The target is a helix-turn-helix domain-containing protein from Selenomonadaceae, a family of bacteria. The helix-turn-helix is a compact helical fold best known for binding DNA.

Target sequence: MNRIKELRTVKHLTQEELGHILNVQKAAISKYENGRAEPSVDVLKKLSALFGVSSDYILGISPNDTPDASPAPSTAAAPSITPQDRELLRKYHELDQRGRQAVLDTIEREHSYTAPKVEDTGT

The binder is a nanobody, a single antibody domain that usually makes contact through three loops, CDR1, CDR2 and CDR3, held up by a framework.

Starting design: QVQLQESGGGLVQPGGSLRLSCIASGRTDRINWMGWFRQVPGKERTFVSGIFLSDGSTYYVNSVKGRFTISRDRAKNTVYLQMNSLKPEDTAVYYCAASSFGSIAMYWGQGTQVTVSS

The predicted pose of the binder on its target:
Amino acid sequence: MNRIKELRTVKHLTQEELGHILNVQKAAISKYENGRAEPSVDVLKKLSALFGVSSDYILGISPNDTPDASPAPSTAAAPSITPQDRELLRKYHELDQRGRQAVLDTIEREHSYTAPKVEDTGT
Amino acid sequence: QVQLQESGGGLVQPGGSLRLSCIASGRTDRINWMGWFRQVPGKERTFVSGIFLSDGSTYYVNSVKGRFTISRDRAKNTVYLQMNSLKPEDTAVYYCAASSFGSIAMYWGQGTQVTVSS
């Protein structure tokens, strides 16, 4: 089962909004989410770019959201994903909605302690 | 990890033009997609336009095609929305949004008001 509905929902996008972003009909998004149709390669590439995850993760083939298991090192230059990063992401995706939000809140809070100089000097 | 700041909103007469800007700061090197949404009070937020930063592909909702143009300045981490031939129906709060590789959530700006009124 693919992860399109989950990813869309986490991004707070409606089926109509996602359809507009991908230049497909709302009904096509519904069919992809229900498994009644498969997205084309071009649509998968746009989904991967929009959601920031690999096509294999979107299709439910890979349990992690990185391209580490993929044969192409398409993201190696910009993002460097370690085995520790993959384990972190795997555990994150096993959480429920409340747990995922708590992790994101904690990350944002801790990050604000480490980069105070761009917009203000204290926080 | 990414902060978005919109600017360029304001009051304009029908038929006028505005240029919205959205500057991204923080971990901007992983941003894959940026776009604009708008929200009228009491209604759901709707998509306006987006750009994929990997290949420069642009997308627009039908009601703005031919009037709005999304573009980017990669050196400044900035996305623009040129809004021409504005109509009262374009009145809304416009939000910049960005998606980044490795981030689960969408990043959002605080919004900028656009008002088209005679």

Residues are numbered sequentially along each chain shown, not by an antibody numbering scheme. Every structure and every ranking described here is the output of a structure prediction model, not a laboratory measurement, so whether any of these designs really binds is unknown.

The starting design has no confidently predicted placement on the target. Its loops offer a mix of aromatic, polar and charged side chains, but which target residues they meet cannot be said. Each variant below carries one substitution and is compared with the best design so far.

### Variant 1: Tyr59→Leu

The starting design is the first reference. Tyr59 lies at the end of CDR2, and its partners on the target are undefined. The substitution swaps a large aromatic side chain with a hydroxyl for a smaller, purely greasy one.

It is predicted to be neutral, and the starting design stays the reference. Leu59 has no reliable placement either, so no contact explains the result.

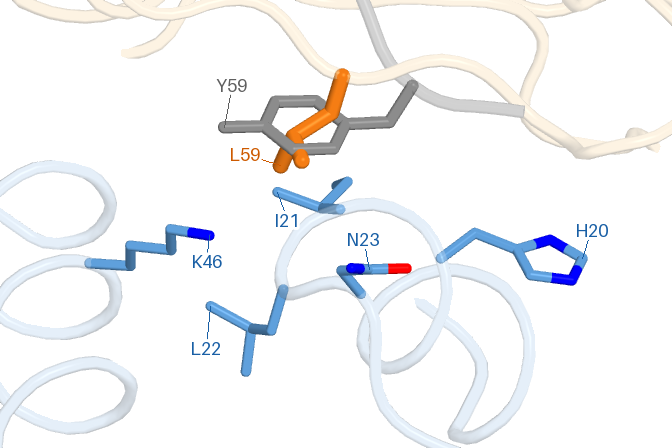
Close-up of Tyr59→Leu, with the old side chain in gray, the new one in orange and target residues His20, Ile21, Leu22, Asn23 and Lys46 in blue. Each close-up shows one of several predicted models, with close polar atoms joined by dashes; only those that persist from model to model count as bonds in the text.

### Variant 2: Phe52→Tyr

Phe52 sits in CDR2, again with no dependable contacts to describe. Tyrosine keeps the aromatic ring and adds a hydroxyl group.

This variant ranks lower than the best design so far, so Phe52 is kept. The model gives no trustworthy pose for Tyr52. Since the ring is preserved, the added polar group may be what is unwelcome, but no contact confirms it.

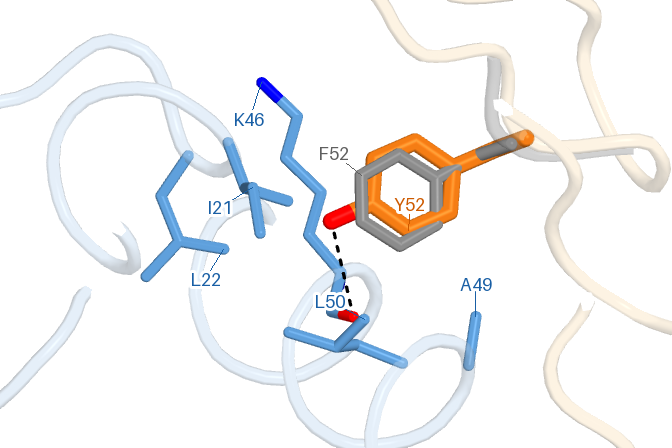
Close-up of Phe52→Tyr, the old binder laid onto the new pose, with target residues Ile21, Leu22, Lys46, Ala49 and Leu50.

### Variant 3: Phe52→Val

The same position is tried with valine. Phe52 still has no defined partners; the substitution keeps the side chain nonpolar but removes the ring and much of its bulk.

Predicted affinity falls, and Phe52 stays. Val52 is not confidently placed. One inference fits both variants here: the position seems to favor a side chain that is both large and fully nonpolar.

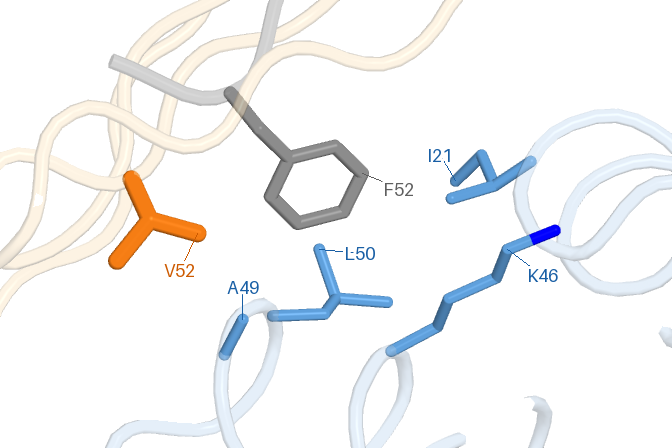
Close-up of Phe52→Val, with target residues Ile21, Lys46, Ala49 and Leu50.

### Variant 4: Asn32→Thr

Asn32 belongs to CDR1, and its contacts are likewise unresolved. Threonine is about the same size, and trades the amide for a hydroxyl and a methyl group.

The variant is predicted to bind better than the starting design and becomes the best design so far. Thr32 now has a readable position: its side chain hydrogen-bonds to the backbone of the target's Ala49 and rests against that residue. A plausible reason is that threonine offers a polar and a nonpolar group at once, suiting both contacts.

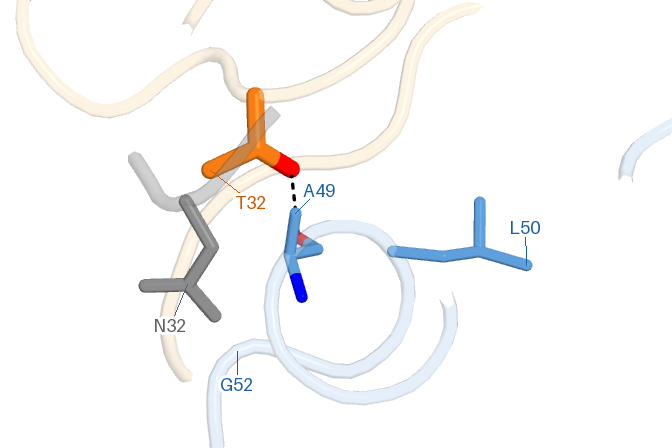
Close-up of Asn32→Thr, with target residues Ala49, Leu50 and Gly52.

### Variant 5: Tyr59→Gly

With Thr32 in place, Tyr59 can be seen lying against the target's Asn23, a loop residue. Glycine removes the side chain altogether.

Predicted affinity rises by a large margin, and the substitution is carried forward. Gly59 makes only faint contact with His20, Ile21 and Asn23, while the binder as a whole shifts. Framework residue Phe37 moves from Glu17 to Leu13; Phe47 settles against Glu17 and bonds to it through its own backbone. Arg45 gives up a salt bridge with Glu17 and a hydrogen bond to the backbone of His12. Losing the bulk at position 59 may be what permits this new arrangement.

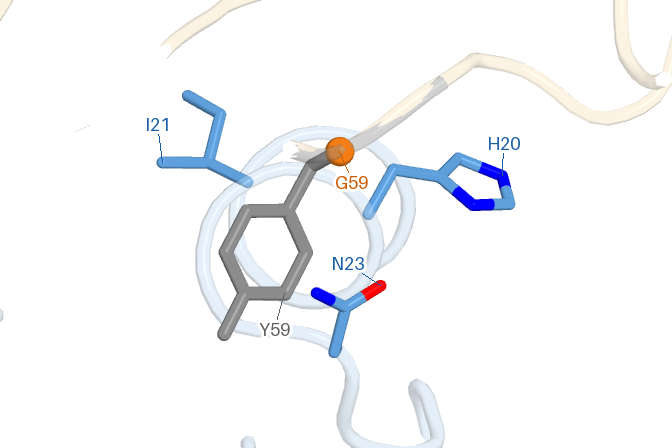
Close-up of Tyr59→Gly, the old binder laid onto the new pose, with target residues His20, Ile21 and Asn23.

### Variant 6: Met106→Phe

Met106, near the end of CDR3, packs against the target's Lys11. The substitution replaces a flexible nonpolar chain with a rigid aromatic ring.

This variant ranks higher and becomes the best design so far. After a shift in pose, Phe106 still covers Lys11 and now also reaches Leu13 and Leu50. The likely gain is a broader nonpolar contact with the two leucines.

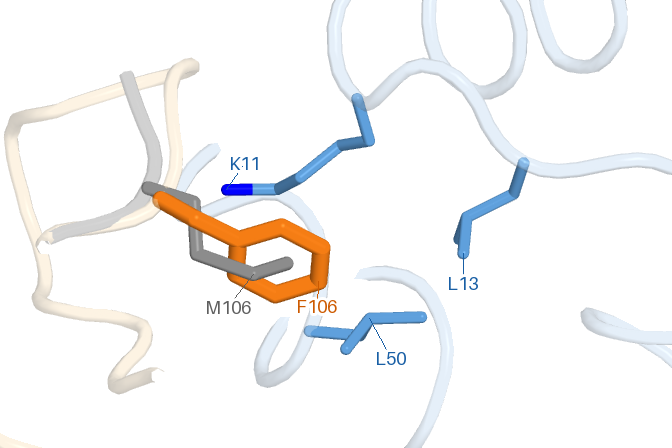
Close-up of Met106→Phe, the old binder laid onto the new pose, with target residues Lys11, Leu13 and Leu50.

### Variant 7: Gly59→Asp

Position 59 is revisited. Gly59 only grazes His20 and Asn23; aspartate restores a side chain and brings a negative charge.

The substitution is predicted to be strongly deleterious, and Gly59 stays. Asp59 itself gains packing against His20 and Ile21, but its neighbors lose more specific contacts: Ser57 its hydrogen bond to Lys46, and Thr58 its backbone hydrogen bond to Asn23. Asp55 also moves away from the like-charged Asp42, which ought to help. The two lost hydrogen bonds probably outweigh the gains.

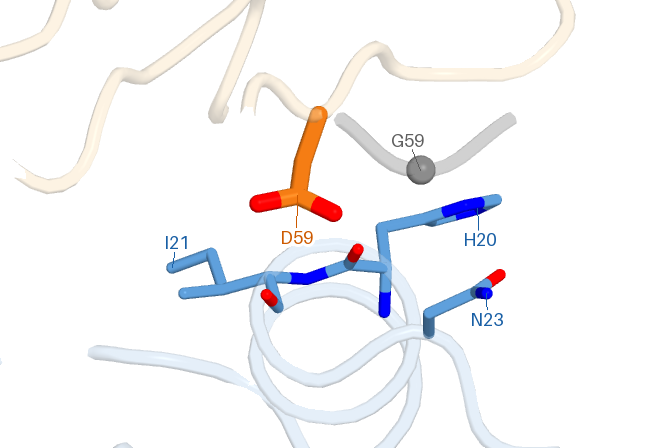
Close-up of Gly59→Asp, with target residues His20, Ile21 and Asn23.

### Variant 8: Ile104→Val

In CDR3, Ile104 packs against the target's Val10, and its backbone hydrogen-bonds to Lys11. Valine is the same kind of side chain, one carbon shorter.

Predicted affinity is essentially unchanged, and Ile104 is retained. Val104 keeps both contacts, which fits a change this small.

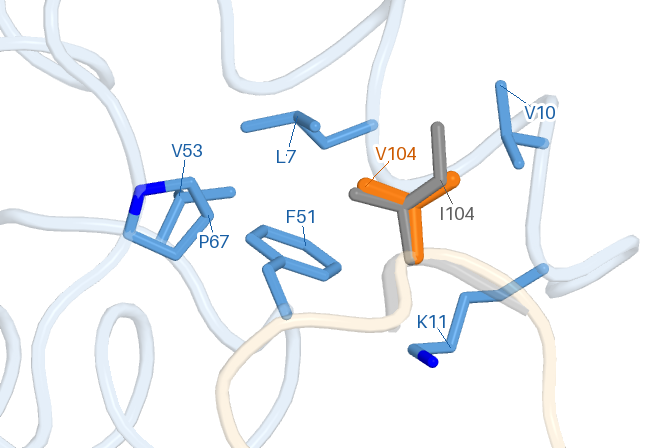
Close-up of Ile104→Val, with target residues Leu7, Val10, Lys11, Phe51, Val53 and Pro67.

### Variant 9: Phe101→Asn

Phe101, also in CDR3, lies at the margin, lightly touching the target's Gly52 and Ala69. Asparagine is smaller and polar.

The variant ranks level with the best design so far, which stands. Asn101 makes similarly slight contact, with Gly52 and Pro67. A side chain that contributes little can probably be exchanged at little cost.

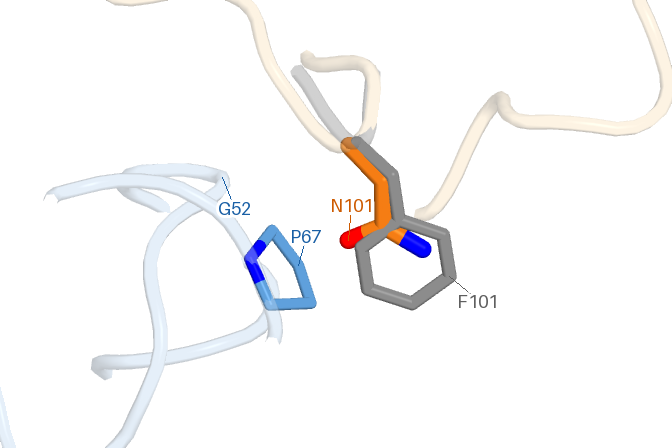
Close-up of Phe101→Asn, the old binder laid onto the new pose, with target residues Gly52 and Pro67.

### Variant 10: Ser99→Trp

Ser99 opens the CDR3 contact. Its side chain hydrogen-bonds to the backbone of the target's Leu50 and packs against the same residue. Tryptophan is far larger.

This variant is predicted to bind much worse, so Ser99 remains. The model no longer finds a confident placement, and no new contacts can be read. Tryptophan is probably too bulky for a spot that serine fills closely.

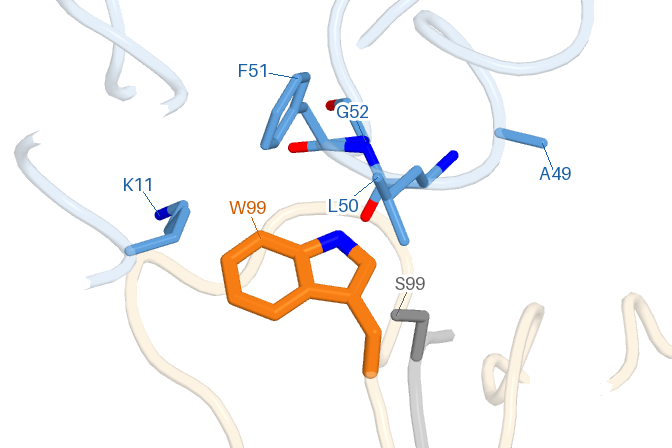
Close-up of Ser99→Trp, with target residues Lys11, Ala49, Leu50, Phe51 and Gly52.

### Variant 11: Ser99→Asp

Aspartate is a more modest change in size at Ser99, whose contacts with Leu50 are as before, but it introduces a negative charge.

Predicted affinity is again far lower, and Ser99 is kept. In a shifted pose, Asp99 forms a salt bridge with Lys11 and still packs on Leu50, but the hydrogen bond to Leu50's backbone is gone. Elsewhere, Ser103 gains a backbone hydrogen bond to Lys11, while Ile104 loses Val10. The new salt bridge apparently does not repay burying a charge beside a leucine.

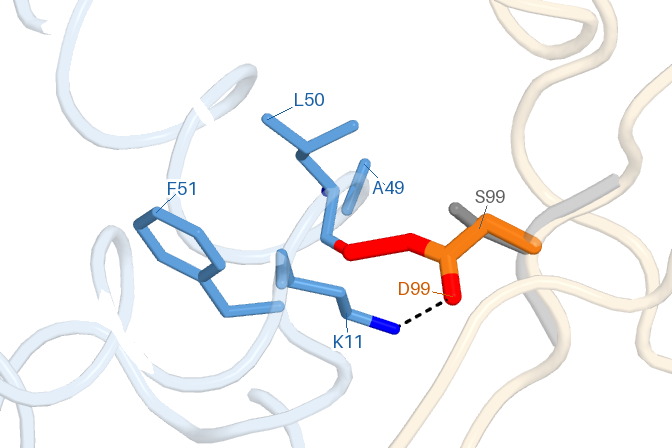
Close-up of Ser99→Asp, the old binder laid onto the new pose, with target residues Lys11, Ala49, Leu50 and Phe51.

### Variant 12: Phe101→Tyr

Phe101, with its light touch on Gly52 and Ala69, is now given a hydroxyl group.

The substitution is predicted to be neutral, and Phe101 stays. The pose moves somewhat, and Tyr101 only brushes Gly52. As with asparagine, the position seems too peripheral to matter much.

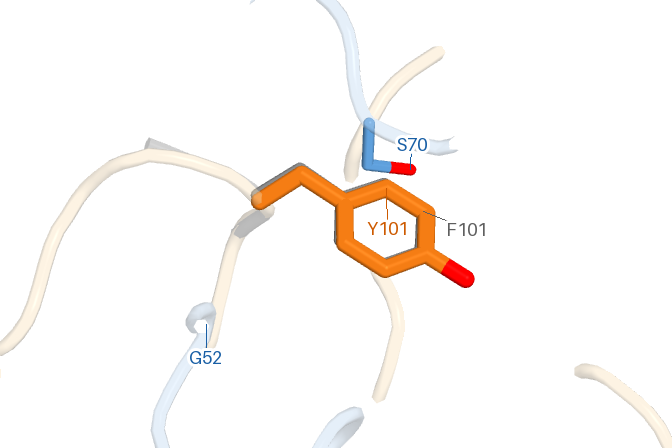
Close-up of Phe101→Tyr, the old binder laid onto the new pose, with target residues Gly52 and Ser70.

### Variant 13: Arg30→Leu

Arg30, in CDR1, makes marginal contact with the target's Ser70. Leucine removes its positive charge.

No real change in ranking follows, and Arg30 is kept. Leu30 has no steady contact with the target, so little was there to lose.

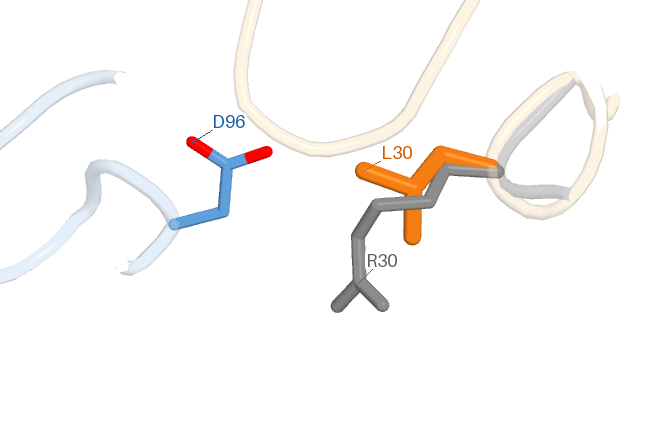
Close-up of Arg30→Leu, the old binder laid onto the new pose, with target residue Asp96.

### Variant 14: Ser57→Arg

Ser57, in CDR2, hydrogen-bonds to the target's Lys46. Arginine is much longer and positively charged.

The variant ranks lower, and Ser57 remains. The pose shifts, and Arg57 forms a salt bridge with Asp42, yet it also lies against Lys46, another positive charge. That repulsion, together with the lost hydrogen bond, may cancel the benefit of the salt bridge.

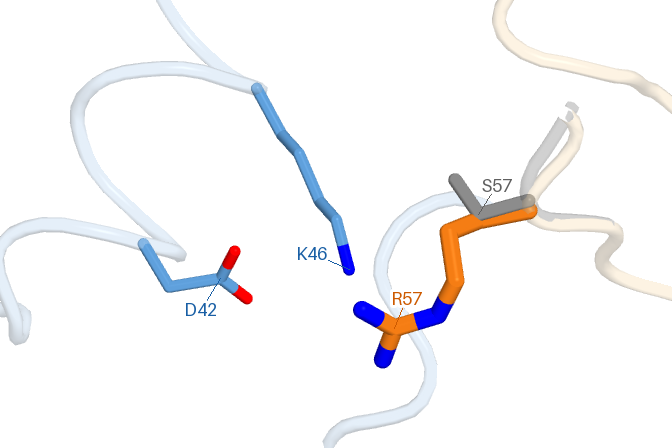
Close-up of Ser57→Arg, with target residues Asp42 and Lys46.

### Variant 15: Ala105→Pro

Ala105, in CDR3, only skims the target's Lys11. Proline is slightly larger and stiffens the backbone.

Predicted affinity holds steady, and the best design so far is not replaced. Pro105 touches Lys11 just as lightly, even though the pose shifts.

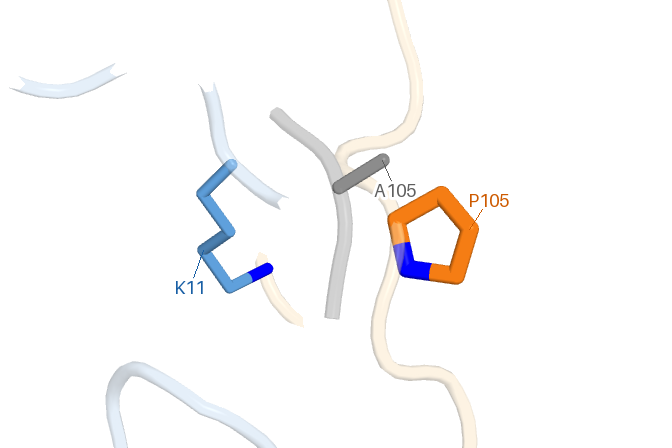
Close-up of Ala105→Pro, with target residue Lys11.

### The final design

The overall best is the design from variant 6, which carries Asn32→Thr, Tyr59→Gly and Met106→Phe. It ranks far above the starting design, and its predicted interface is confident.

Final design: QVQLQESGGGLVQPGGSLRLSCIASGRTDRITWMGWFRQVPGKERTFVSGIFLSDGSTGYVNSVKGRFTISRDRAKNTVYLQMNSLKPEDTAVYYCAASSFGSIAFYWGQGTQVTVSS

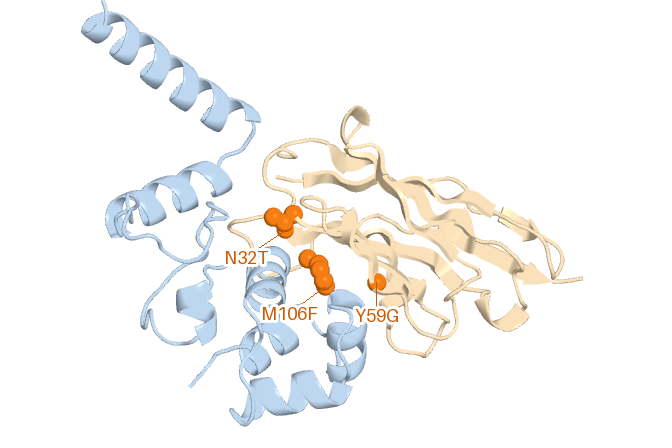
The whole final complex, target in pale blue and binder in pale orange, with the side chains that differ from the start shown as orange spheres.

### What this target wants from a binder

The predictions favor a nonpolar core with a few well-placed hydrogen bonds around it. In CDR2, Phe52 packs among Ile21, Leu22, Lys46, Ala49 and Leu50 of the target; keep it large and free of polar groups, since both tyrosine and valine rank lower. In CDR3, Phe106 covers Lys11, Leu13 and Leu50, and an aromatic ring is preferred there over methionine. Trp33 and framework residues Phe37 and Phe47 add further packing, though none of them was varied.

Small residues matter as well. Thr32 suits the backbone of Ala49, and Ser99 that of Leu50; at position 99, avoid both bulk and negative charge. Ser57 pairs with Lys46, where a positive side chain is a poor choice. Position 59 favors glycine: aspartate is much worse, and removing tyrosine helps greatly, although leucine changed nothing in the starting design, where the pose was unclear.

Position 104 accepts isoleucine or valine against Val10. Positions 30, 101 and 105 sit at the edge and tolerate the changes tried, so they offer little leverage. A new salt bridge is no guarantee of improvement: those to Lys11 and Asp42 both came with lower predicted affinity.